# Mutating an antibody Fv against bovine oocyte-expressed protein homolog

The target is oocyte-expressed protein homolog from Bos taurus: MVDNAGDYEARGDRLLGFPLPSPRVRIRPWWFPAQELRNPLVFFLEAWLADLIFGPDRALVPEMEWMSQALLMVDAVDAGNLVEVTVFARPAVQRQVKSVLLSQASVHREQRARAEKMEQLEEFLKAQAPGPQVPQHPVA

The starting Fv, with heavy and light chains each numbered sequentially: VH: QVQLVQSGAEVKKPGASVKVSCKASGYTFTKSFTNWVRQAPGQGLEWMGEILPGLGVTYYDEKFQGRVTMTRDTSISTAYMELSRLRSDDTAVYYCARRSIYTPDGLDYWGQGTTVTVSS VL: DIQMTQSPSFLSASVGDRVTITCRASQSIGNDLAWYQQKPEKAPKRLIYKASSLQSGVPSRFSGSGSGTEFTLTISSLQPEDFATYYCQQDYSTPYTFGQGTKLEIK

All structures and outcomes here come from computation, and none reflects a laboratory measurement.

## Heavy F33→Y / P104→N

Heavy F33 rests against target L37, and heavy P104 grazes target R38. How does heavy F33→Y / P104→N compare with the starting design?

It probably outperforms it, and becomes the current lead. Heavy Y33 hydrogen-bonds to the target's L37 backbone, and heavy N104 to its R38 backbone and N39. Both seem to satisfy exposed polar groups, though neither can be credited alone.

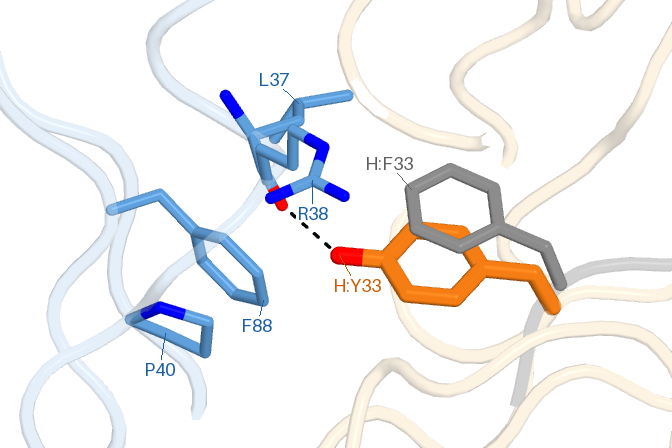
Heavy F33→Y beside target L37, R38, P40 and F88, with the old side chain gray, the new one orange and target residues blue. Each close-up shows one of several predicted models, with close polar atoms joined by dashes; the text goes by what most predictions agree on, which may be fewer bonds.

## Light T94→Y

Light T94 only brushes target A34. Is light T94→Y an upgrade or a downgrade?

A predicted upgrade, and it is kept. The tyrosine lies against target A34, Q35, L37 and R38, and its backbone hydrogen-bonds to Q35. The ring probably covers helical surface that threonine hardly reaches.

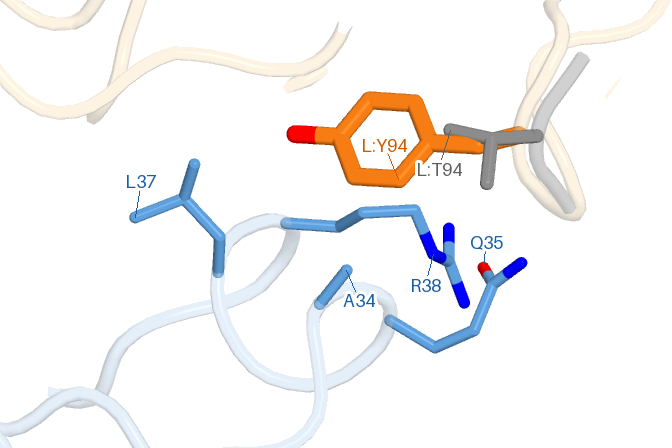
Light T94→Y with target A34, Q35, L37 and R38.

## Heavy Y102→W / light Y94→W

Heavy Y102 touches target V42 and hydrogen-bonds to E84, while light Y94 covers the helix. Would dropping heavy Y102→W / light Y94→W mean missing a better binder?

No, drop it; predicted binding declines sharply. No reliable complex emerges, so contacts cannot explain the result.

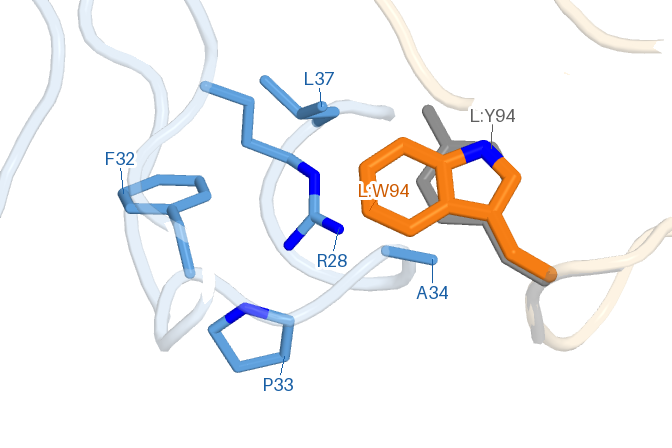
Light Y94→W near target F32, A34 and L37, with the old binder overlaid on the new pose.

## Heavy V57→A

Heavy V57 sits against target R26, R28 and L37. How does heavy V57→A affect the bound state?

Its modelled stability is about the same, so valine stays. Alanine still reaches target R28 and L37, suggesting that the R26 contact adds little.

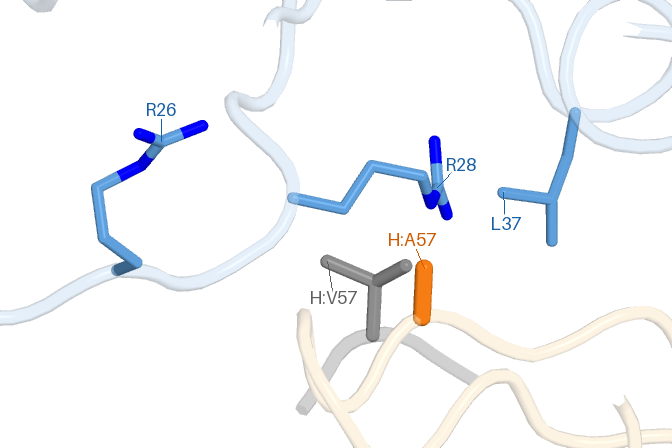
Heavy V57→A with target R26, R28 and L37.

## Light D91→S / Y92→D

Light D91 and Y92 both hydrogen-bond through their backbones to target R38. How does light D91→S / Y92→D compare with the current lead?

It probably outperforms the lead, and replaces it. Light D92 keeps the backbone bond, while light S91 makes no lasting contact. Moving the negative charge may suit target R38, but the contacts do not explain the gain.

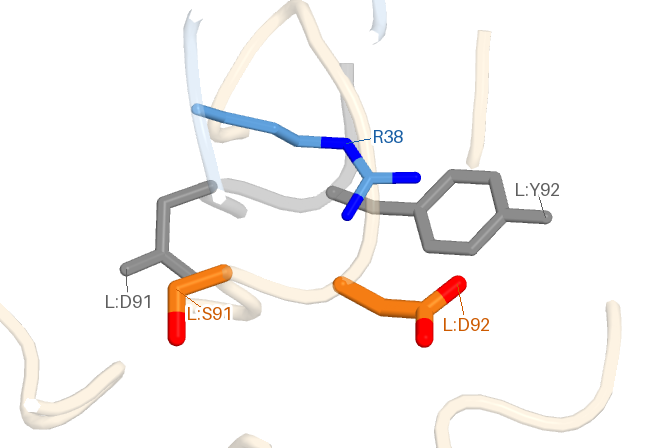
Light D91→S / Y92→D with target R38.

## Heavy G54→R / V57→A

Heavy G54 skims target M73, and heavy V57 meets target R28 and L37. Is heavy G54→R / V57→A an upgrade or a downgrade?

A predicted downgrade, so it is discarded. The arginine touches target M73 and forms a salt bridge with D75, while the alanine retains only L37. The binder shifts and heavy Y33 loses its bond to the target's R38 backbone, which may help outweigh the new bridge.

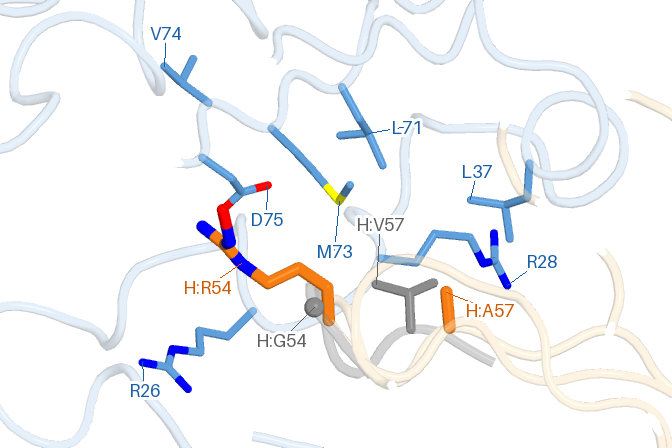
Heavy G54→R / V57→A with target R28, L37, M73 and D75.

## Heavy K31→I / Y33→E

Heavy K31 touches target D75 and pairs with E84, while heavy Y33 bonds to the target backbone at L37 and R38. Would skipping heavy K31→I / Y33→E cost us a better binder?

No; predicted binding is far worse, with no dependable placement. Removing a salt bridge and an aromatic anchor together is a plausible cause.

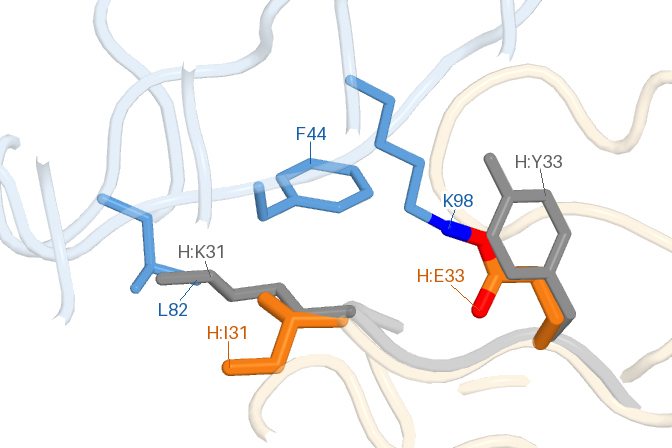
Heavy K31→I / Y33→E near target F44, L82 and K98, with the old binder overlaid on the new pose.

## Heavy G54→R

Heavy G54 scarcely reaches target M73. What does heavy G54→R alone do to the bound state?

It is predicted to destabilise it, so glycine stays. The salt bridge to target D75 forms again, but heavy Y33 again loses its bond to target R38, and heavy L52 leaves target M73. Arginine apparently disturbs more than it adds, even without the alanine mutation.

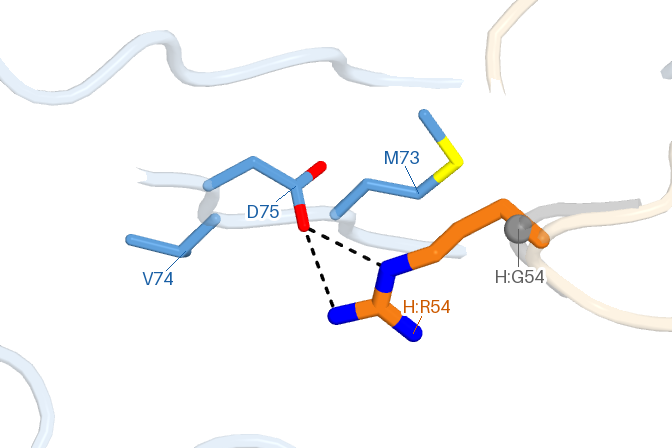
Heavy G54→R with target M73, V74 and D75.

## Heavy G56→Y / Y59→W

Heavy G56 grazes target R26, and heavy Y59 rests on target A34. How does heavy G56→Y / Y59→W fare against the current lead?

It probably underperforms, and is set aside. The tryptophan meets target L37 and R38, but the new tyrosine finds no steady partner. The binder shifts, and lost hydrophobic contacts with target L71 and M73 may account for the decline.

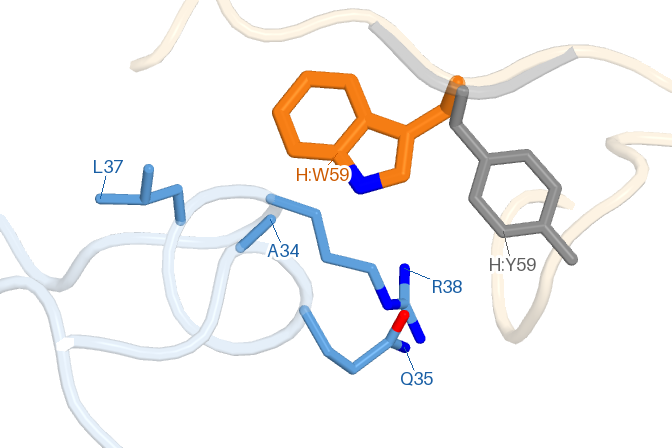
Heavy Y59→W near target A34, L37 and R38, with the old binder overlaid on the new pose.

## Heavy L55→Y / light Y94→D

Heavy L55 nestles against target L71, M73 and F88, and light Y94 against target Q35 and R38. Is heavy L55→Y / light Y94→D an upgrade or a downgrade?

A computed upgrade, and the new lead. In a shifted pose, heavy Y55 hydrogen-bonds to target R26 and spreads over I27, R28, L37 and L71. Light D94 and heavy E50 both form salt bridges with target R38, and heavy G54 pairs backbones with target R26. Charge pairing and broader packing probably both contribute.

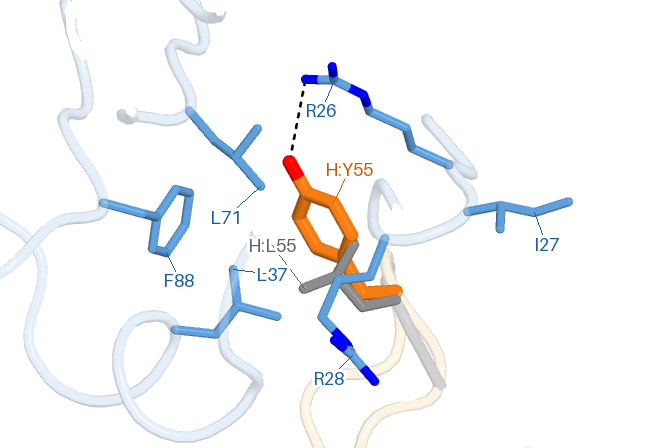
Heavy L55→Y near target R26, I27, R28 and L71, with the old binder overlaid on the new pose.

## Heavy G54→Y

Heavy G54 now shares a backbone hydrogen bond with target R26. Would leaving out heavy G54→Y mean missing a better binder?

No, it is expected to bind about the same, and the lead stands. Tyrosine keeps that bond and leans on target R26 and M73, but heavy Y55 loses its hydrogen bond, perhaps cancelling the gain.

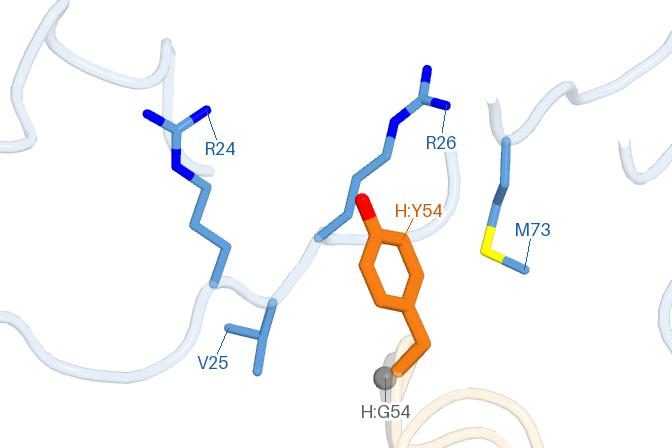
Heavy G54→Y with target R24, V25, R26 and M73.

## Heavy T28→H / V57→W

Heavy T28 has no regular target partner, while heavy V57 touches target L37. How would you characterise the bound state after heavy T28→H / V57→W?

It is greatly destabilised in the prediction, and the variant is rejected. Tryptophan may be too bulky here, but there is no trustworthy structure to check.

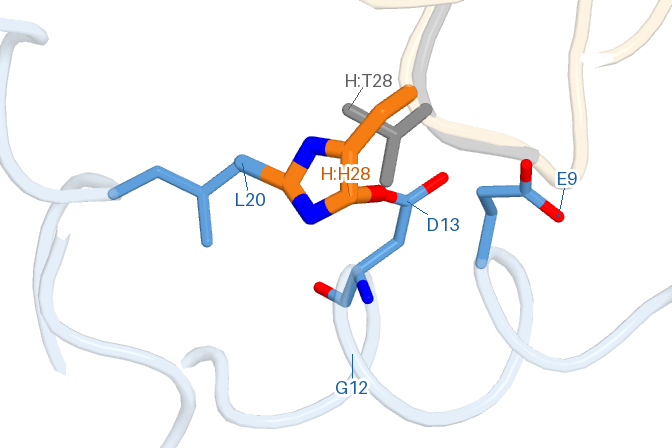
Heavy T28→H near target E9, G12, D13 and L20, with the old binder overlaid on the new pose.

## Heavy Y33→I / R99→G

Heavy Y33 bonds to the target's L37 and R38 backbone. Heavy R99 bonds to target N39 and the R38 backbone, despite the nearby like charge. How does heavy Y33→I / R99→G compare with the current lead?

It probably falls far short, and is dropped. No convincing complex is found, possibly because neither new residue can supply those side-chain hydrogen bonds.

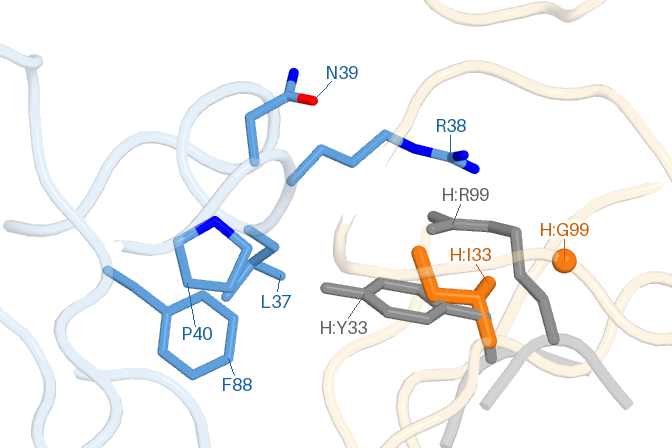
Heavy Y33→I / R99→G with target L37, R38, N39 and P40.

## Heavy E50→D / light D94→W

Heavy E50 and light D94 each form a salt bridge with target R38. Is heavy E50→D / light D94→W an upgrade or a downgrade?

A large predicted downgrade, so neither is kept. The pose shifts, with tryptophan covering target Q35, L37 and R38 and the shorter aspartate making no steady contact. The added packing apparently cannot replace the salt bridges.

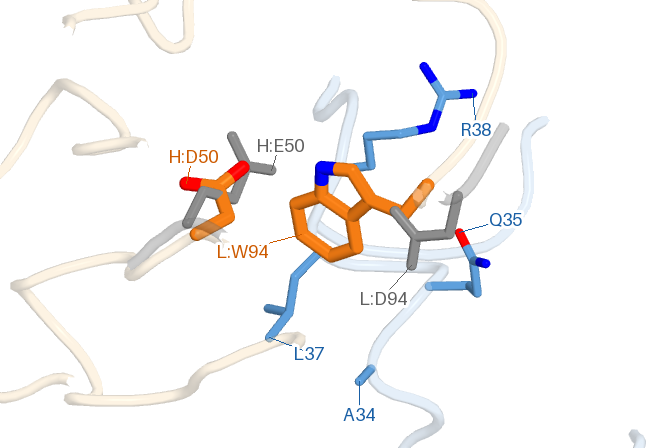
Heavy E50→D / light D94→W near target Q35, L37 and R38, with the old binder overlaid on the new pose.

## Heavy Y55→L / N104→P

Heavy Y55 spans target R26 to R28, L37 and L71, and heavy N104 touches target N39. Would omitting the reversions heavy Y55→L / N104→P forfeit a better binder?

No, omit them; predicted binding declines. Leucine reaches only target I27 and L37, proline hardly meets N39, and heavy G54 loses its backbone bond. The sparser contacts probably explain the drop, though each mutation's share is unknown.

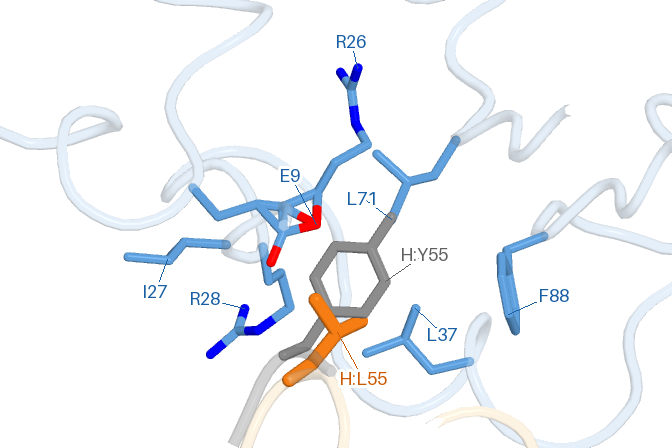
Heavy Y55→L with target R26, I27, R28, L37 and L71.

## Light D94→Q

Light D94 pairs its charge with target R38. What does light D94→Q do to the bound state?

It is predicted to destabilise it severely, so aspartate stays. The variant has no reliable pose. Since glutamine is polar but neutral, this lone mutation suggests that the current lead depends on the negative charge.

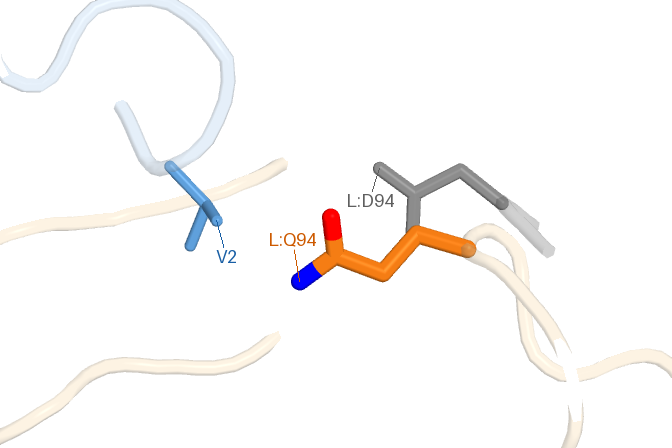
Light D94→Q near target V2, with the old binder overlaid on the new pose.

## The final design and what the target wants

The best design carries heavy F33→Y / L55→Y / P104→N and light D91→S / Y92→D / T94→D. It is predicted to bind far better than the start, with a confidently modelled interface.

Its sequence: VH: QVQLVQSGAEVKKPGASVKVSCKASGYTFTKSYTNWVRQAPGQGLEWMGEILPGYGVTYYDEKFQGRVTMTRDTSISTAYMELSRLRSDDTAVYYCARRSIYTNDGLDYWGQGTTVTVSS VL: DIQMTQSPSFLSASVGDRVTITCRASQSIGNDLAWYQQKPEKAPKRLIYKASSLQSGVPSRFSGSGSGTEFTLTISSLQPEDFATYYCQQSDSDPYTFGQGTKLEIK

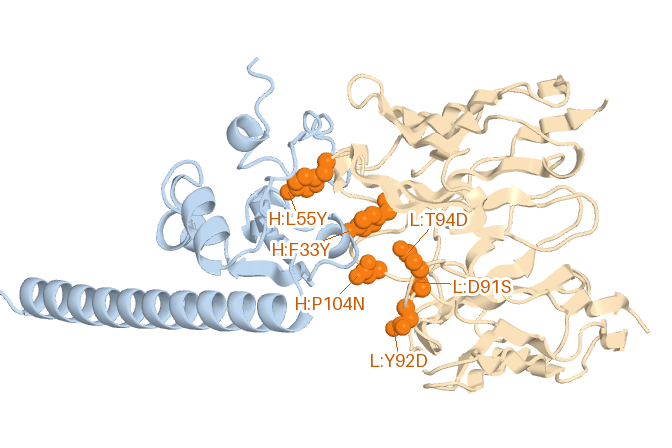
The final complex, with the target pale blue, the binder pale orange and side chains that differ from the start as orange spheres.

The predictions favor a binder organised around target R38, with acids at heavy 50 and light 94 to meet its charge. They also favor hydrogen-bond donors along target L37 to N39, as heavy Y33 and R99 provide. Tyrosine at heavy 55 covers target R26 to R28, while heavy L52, V57 and I101 supply hydrophobic packing. Heavy K31 offers a positive charge to target D75 and E84, and heavy Y102 a hydroxyl to the latter. Most of these preferences rest on paired mutations or modelled contacts alone.

The predictions argue against arginine at heavy 54 and against trading the light 94 acid for glutamine. Every variant that introduces tryptophan also fares worse, though always alongside another mutation. New contacts appear worth little when they cost the hydrogen bonds and salt bridges around target R38.